Biochemist: A lone proline, flanked by polar and hydrophobic side chains, marks this site on a DUF559 domain-containing protein from Gimesia. The binder is an antibody Fv, numbered sequentially along each chain.

The target is: MGLKKAKKKPDLESVFLKIWREVTGLPPPEREVQFHPTRKWRLDFAWLKQRVAVEIQGGTFLKGKTGHSSGVGIQRDCEKGNAATMLGWRVLHFTTQDLRKQPVQCCEQVIDLLNWRFKT

The starting design is: VH: QVQLVQSGAEVKKPGSSVKVSCKASGGSIKKNAISWVRQAPGQGLEWMGGIFPAIGYTNYAQKFQGRVTITADESTSTAYMELSSLRSEDTAVYYCAREILRVDPGTGRLSFGLEIWGQGTTVTVSS VL: QSALTQPASVSASPGQSITISCTGTSSDIGRYDYVSWYQQHPGKAPKLLIFDVSRRPSGVSHRFSGSKSGNTASLTISGLQAEDEADYYCASKVPNYSKVFGTGTKVTVL

Modelled complex:
Amino acid sequence: MGLKKAKKKPDLESVFLKIWREVTGLPPPEREVQFHPTRKWRLDFAWLKQRVAVEIQGGTFLKGKTGHSSGVGIQRDCEKGNAATMLGWRVLHFTTQDLRKQPVQCCEQVIDLLNWRFKT
Amino acid sequence: QVQLVQSGAEVKKPGSSVKVSCKASGGSIKKNAISWVRQAPGQGLEWMGGIFPAIGYTNYAQKFQGRVTITADESTSTAYMELSSLRSEDTAVYYCAREILRVDPGTGRLSFGLEIWGQGTTVTVSS
Amino acid sequence: QSALTQPASVSASPGQSITISCTGTSSDIGRYDYVSWYQQHPGKAPKLLIFDVSRRPSGVSHRFSGSKSGNTASLTISGLQAEDEADYYCASKVPNYSKVFGTGTKVTVL
């Protein structure tokens, strides 16, 4: 019974995948999907056939890596988002708070997007 | 066949707490979303809150926020509801129930409904 | 979040049909297709009759049917039988994975 090494909290992407699996039972989405013909942008999670994606955005998790509070970081996020939209992607953005406080609703929103086009 | 078996009746004094258990037999509590619902004598059903142990998710009705705590113990397949600062108005039957909460393969959408209910636990709050 | 409104009581003779209304708002019944109905006999736990507005669980009689229009959901019991005498509650999903129940309807079989 030695000292247990401090286990890092799962990253937000692992948290989302666990929620998706346990709530829906559906296959996982593709991860880190490059969607642009020339730029190296990646979508955190993507359902390729439906062109639906999920981006995870945590306040404290974004701090220190991406600089989302800076003007440069915001500009890049807007350019990426606009490019995904122009290429026909529907992208949902979930924060750490969304995943913690309303995980079932997050899954509902993704499922609604996945099914919406096929019903019409 | 999953069954939900609740702990026995309790008589409590005002100001105390009660903790009601709800054991899933024939299955695991971890894969279940469990709701707690109460019914005062001669009154209707009232949703108190719920838990989904597999994702560590708990939600409470605003009326009970701050007085209710819902937990689960996966090793014993048991969910718990604790209500503190009891008053005479908390005299009721307390039910646990399992939520459907699954994707219907035909529609591709989530379904909701309290499909399996415990037998109920009577809590009487009197001086 | 206020309880959903149901009539306090409904009565009919055996063989007749009855309909129980459940009126909410654009934030619950009007927003979601997640209405459920429960039957409760005296001294017993509730039993799920209808979920997702109109779907019946396995083992529930086809005499029970559900529908909704706007902010009002309805449960219809056709071919009323003595054992249908019970209390009936609707419920709806509300935002943030919460639920709200209706006020309840006592059904009396004459």

Structural biologist: Every structure and binding effect we discuss is computed, and none is an experimental measurement.

Biochemist: With heavy I55->T/R102->I, is binding tightened or loosened?

Structural biologist: Greatly loosened, the prediction says. In CDR-H2, heavy I55 rests against target I19, E22 and that proline, P103, while heavy R102 in CDR-H3 only grazes target V23. The mutant has no reliable pose. Losing hydrophobic packing is a plausible cause, but the two edits cannot be separated here.

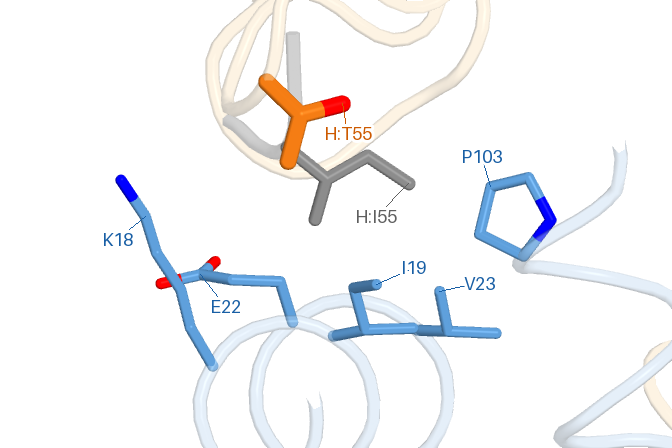
Heavy I55->T laid onto the earlier pose, with the old side chain gray, the new one orange, and target I19, E22 and P103 blue. The close-ups each come from a single predicted structure, whose polar contacts are dashed; the text counts only contacts that most of the models share.

Biochemist: Does the heavy Y57->D/V103->L mutant hold on more tightly?

Structural biologist: Seemingly not; its modelled grip loosens. Aspartate at heavy 57 lies against target P103 and V104 but lacks tyrosine's hydrogen bond to the target K101 backbone. In CDR-H3, the leucine keeps target T24 and loses L26. The pose also shifts, costing contacts with target I19 and E22, and either edit could be responsible.

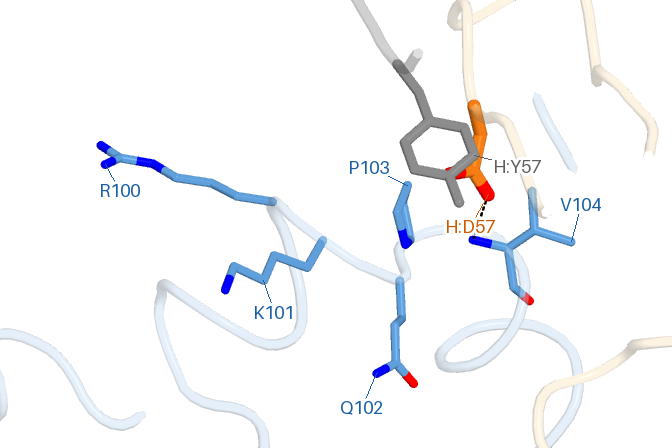
Heavy Y57->D beside target K101, P103 and V104.

Biochemist: Could you say whether heavy F112->M is favourable?

Structural biologist: Neutral, as predicted. This CDR-H3 ring leans on target V104 and E108, which methionine hardly reaches, so that packing appears dispensable.

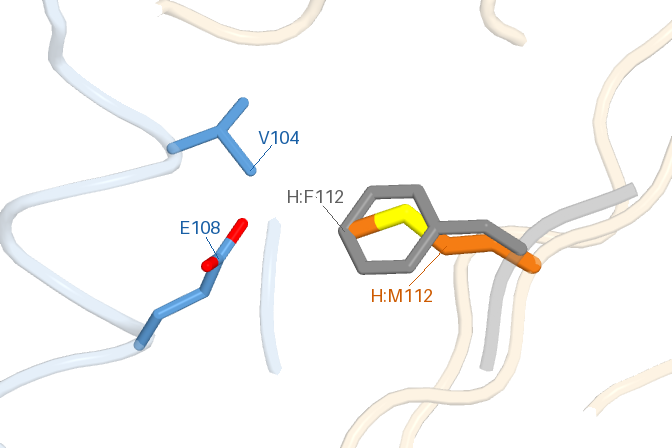
Heavy F112->M with target V104 and E108.

Biochemist: What verdict would you give heavy I55->N?

Structural biologist: Very unfavourable; predicted binding drops sharply. Isoleucine's contacts with target I19, E22 and P103 give way to an uncertain pose. Asparagine is similar in size but polar, which suggests this patch needs a hydrophobic partner.

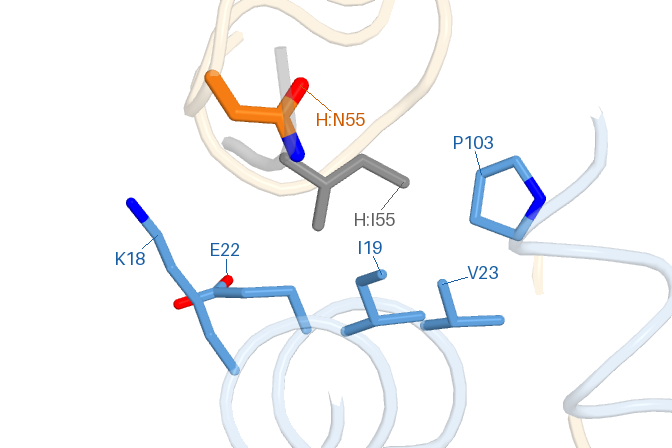
Heavy I55->N laid onto the earlier pose, near target I19, E22 and P103.

Biochemist: Does heavy G108->K tighten or loosen binding?

Structural biologist: Seemingly neither, in the model. Glycine and lysine at this CDR-H3 position both hydrogen-bond to target N115 through their backbone, which needs no particular side chain. The starting design remains the current lead.

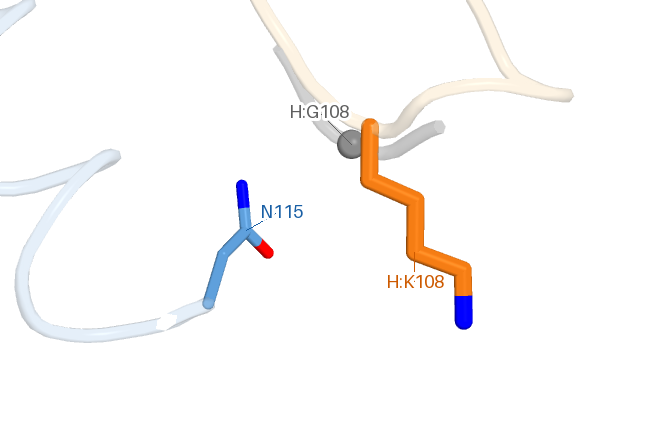
Heavy G108->K next to target N115.

Biochemist: Does the light K93->T mutant grip more tightly?

Structural biologist: Seemingly yes, by prediction, and it becomes the current lead. The CDR-L3 lysine forms a salt bridge with target E108, whereas threonine makes no lasting contact. However, light Y34 now lies against that glutamate and hydrogen-bonds to it, and light P95 meets target Q105, although light Y97 leaves target V104. Removing the long lysine may let its neighbours fit better.

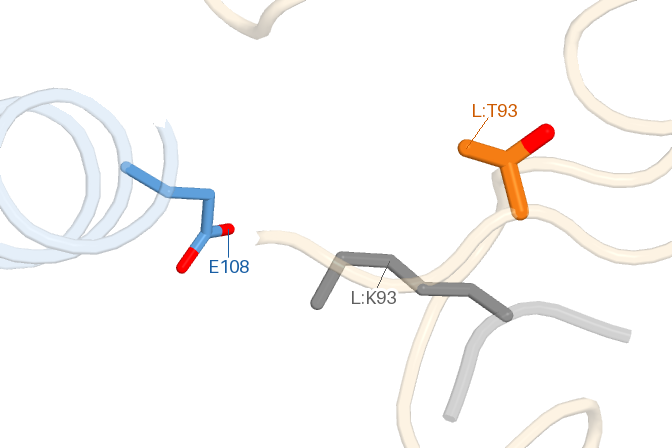
Light K93->T with target E108.

Biochemist: Is heavy I55->V a favourable change?

Structural biologist: No, it is computed to be unfavourable. Valine retains target I19 and E22 but loses P103, while heavy Y57 and light P95 pick up contacts. Being one carbon shorter, it probably cannot span the patch, so reach seems to matter alongside hydrophobicity.

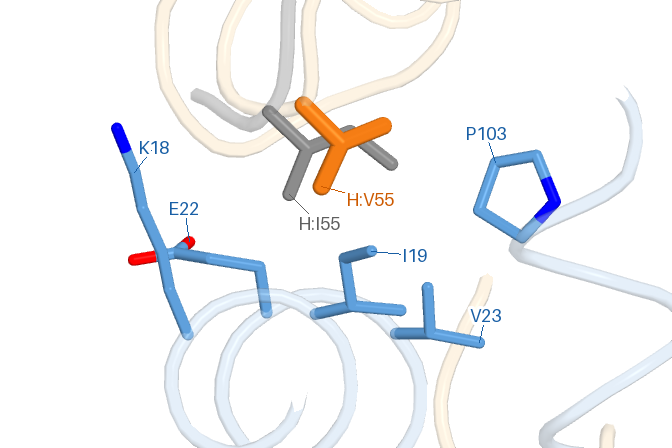
Heavy I55->V among target I19, E22 and P103.

Biochemist: What is your verdict on heavy G56->D/G108->R?

Structural biologist: Favourable; expected binding goes up, and both edits join the current lead. Heavy 56 in CDR-H2 has no stable contact before or after, and heavy 108 keeps its backbone bond to target N115. The gains lie elsewhere: heavy R109 forms a salt bridge with target E108, and light P95 bonds backbone to backbone with target Q105. Neither edit can take the credit alone.

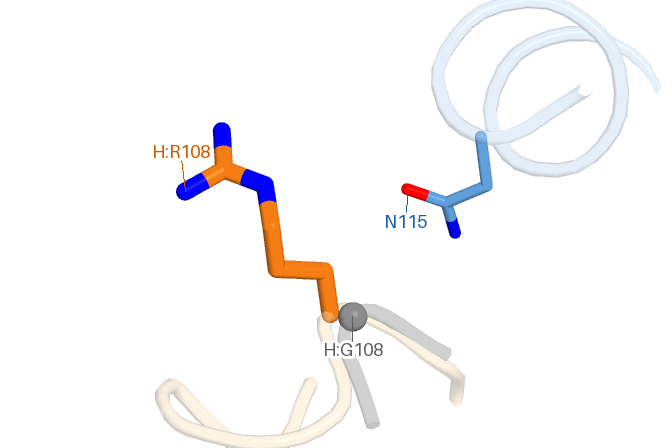
Heavy G108->R beside target N115.

Biochemist: With light N96->S, is binding tighter or looser?

Structural biologist: Neither, by the look of the prediction. Both residues merely brush target Q105 from CDR-L3. A salt bridge appears between heavy K31 and target E22 without evident benefit, and asparagine stays.

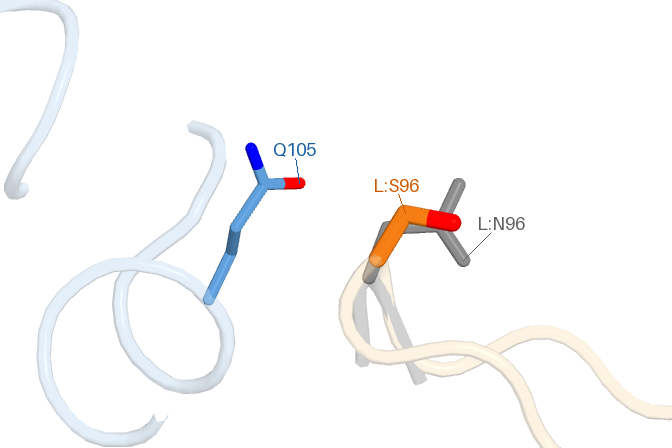
Light N96->S near target Q105.

Biochemist: Does the heavy Y57->Q mutant hold the target more firmly?

Structural biologist: Seemingly not; its computed grip stays similar. Glutamine preserves the packing against target P103 and hydrogen-bonds to the target K101 backbone. Light N96 gains contacts while heavy F52, V103 and R109 lose some, perhaps an even trade. The current lead keeps tyrosine.

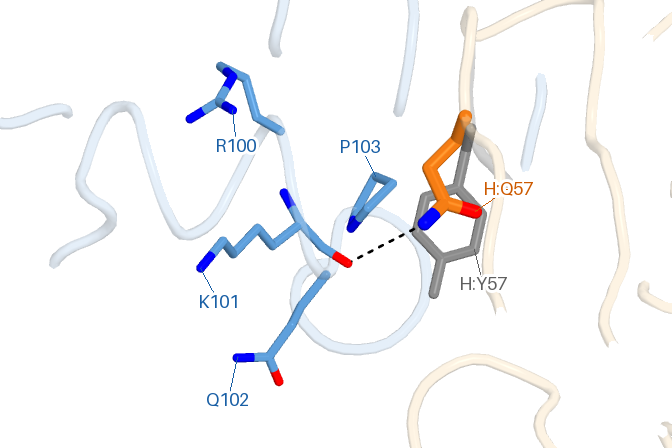
Heavy Y57->Q with target K101 and P103.

Biochemist: Would you call light P95->L favourable?

Structural biologist: Neutral in the model, so it is not kept. Leucine still touches target Q105, but loses proline's backbone bond to it and the packing against target E108. Those interactions do not look essential.

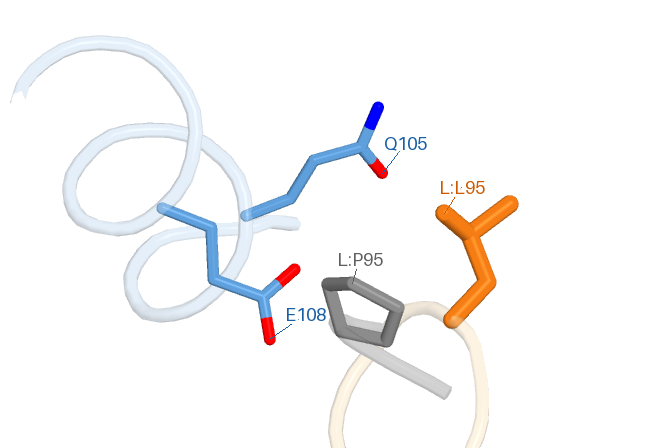
Light P95->L beside target Q105 and E108.

Biochemist: How would you judge heavy F52->L?

Structural biologist: Favourable; predicted binding rises, and this is now the current lead. The CDR-H2 ring presses on target E22 and V23, whereas leucine only skims target V23 and V104. Meanwhile heavy I55 reaches target K18, heavy L101 meets target V23, and heavy R108 settles against target F118, though heavy L110 and light P95 give up some contact. A smaller residue may let the surrounding loops seat better.

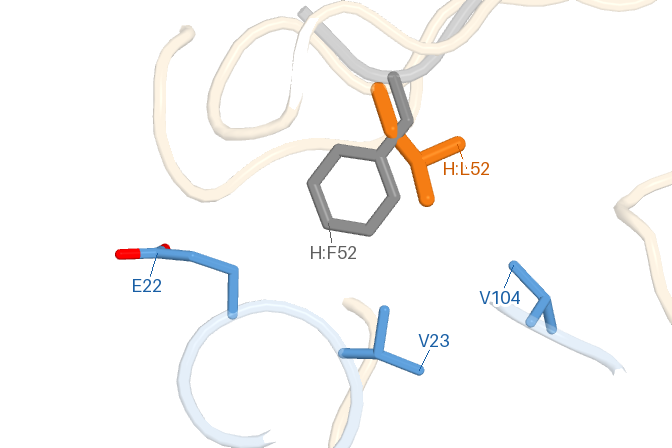
Heavy F52->L with target E22, V23 and V104.

Biochemist: Is binding tightened or loosened by light N96->R?

Structural biologist: Loosened, going by the model. In the current lead, this asparagine now hydrogen-bonds to the backbone of target K101, V104 and Q105, and nestles against target Q102 and Q105. Arginine scarcely touches that last residue. A compact amide probably suits this stretch of backbone better than a long, charged side chain.

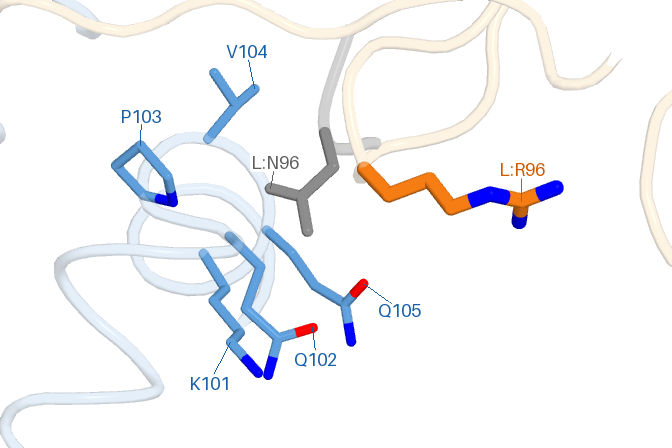
Light N96->R alongside target K101 through Q105.

Biochemist: Does the mutant with heavy Y57->L/light Y32->N hold on more tightly?

Structural biologist: Seemingly not; its predicted grip is far looser. Leucine still covers target P103, and the CDR-L1 edit removes only glancing contacts with target Q105 and E108. Packing in CDR-H3 rearranges, with heavy L101 leaving target V23 and heavy R108 leaving target F118. The local contacts do not explain so large a drop or single out either edit.

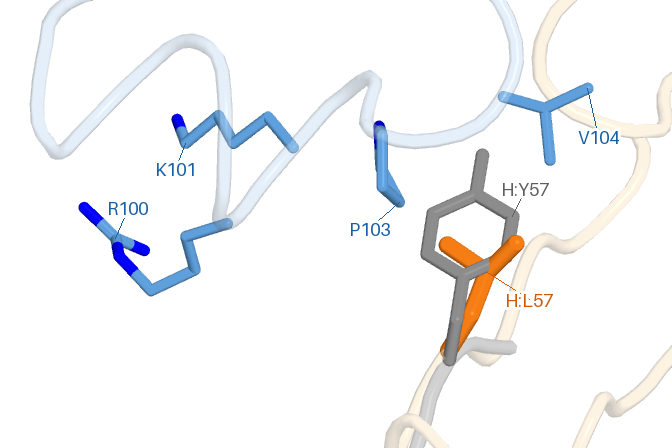
Heavy Y57->L near target K101, P103 and V104.

Biochemist: Could heavy L52->M be a favourable change?

Structural biologist: No, the prediction is unfavourable. Methionine sits against target V104, which leucine hardly touches, so more contact need not help. The contacts leave this loss unexplained.

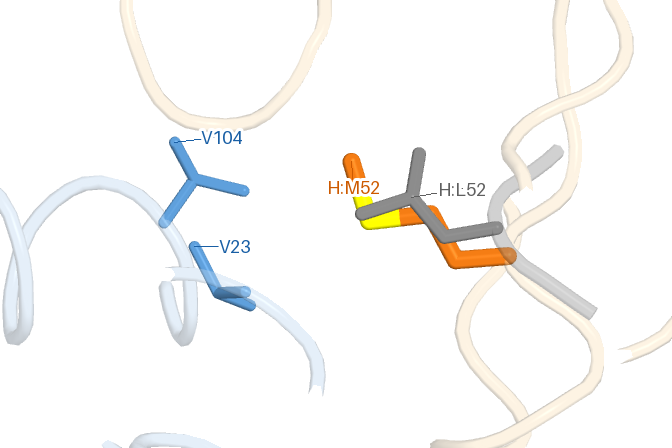
Heavy L52->M beside target V23 and V104.

Biochemist: What verdict does heavy R102->T/R109->N get?

Structural biologist: Strongly unfavourable; computed binding falls steeply. Heavy 102 stays at the margin near target V23. Heavy 109 trades salt bridges with target E108 and D112 for a hydrogen bond to target N115, and heavy V103 and R108 also lose contacts. Losing the charge pairing probably outweighs any relief from repulsion by target K119, though the edits are not tested separately.

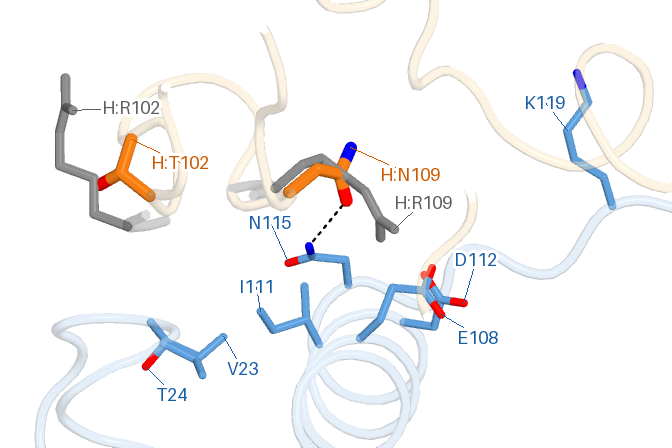
Heavy R102->T/R109->N with target V23, E108, D112, N115 and K119.

Biochemist: Which design comes out best overall?

Structural biologist: The one carrying heavy F52->L/G56->D/G108->R and light K93->T. It is predicted to bind far better than the start, with a confidently modelled interface.

Its sequence is: VH: QVQLVQSGAEVKKPGSSVKVSCKASGGSIKKNAISWVRQAPGQGLEWMGGILPAIDYTNYAQKFQGRVTITADESTSTAYMELSSLRSEDTAVYYCAREILRVDPGTRRLSFGLEIWGQGTTVTVSS VL: QSALTQPASVSASPGQSITISCTGTSSDIGRYDYVSWYQQHPGKAPKLLIFDVSRRPSGVSHRFSGSKSGNTASLTISGLQAEDEADYYCASTVPNYSKVFGTGTKVTVL

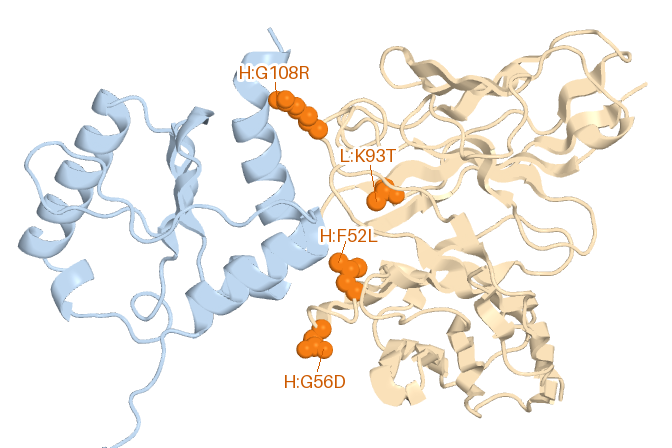
The whole final complex, with the target pale blue, the binder pale orange, and side chains that differ from the start as orange spheres.

Biochemist: So what does this target want from a binder?

Structural biologist: The predictions favour hydrophobic packing supported by specific polar contacts. Heavy 55 does best as isoleucine, long enough to span target I19, E22 and P103. Aliphatic side chains at heavy 101, 103 and 110 cover target V23, T24, L26 and I111. Arginine at heavy 109 appears well matched to the acidic target E108 and D112, while heavy R108 offers its backbone to target N115 and rests on target F118. On the light chain, Y34 hydrogen-bonds to target E108, and the compact N96 engages the target backbone around V104.

They also favour leucine over phenylalanine or methionine at heavy 52, and threonine over lysine at light 93, even though each touches the target less. They argue against a polar or shorter residue at heavy 55 and arginine at light 96. Removing the charge at heavy 109, or putting aspartate or leucine at heavy 57, also looks risky, though that evidence comes only from paired edits.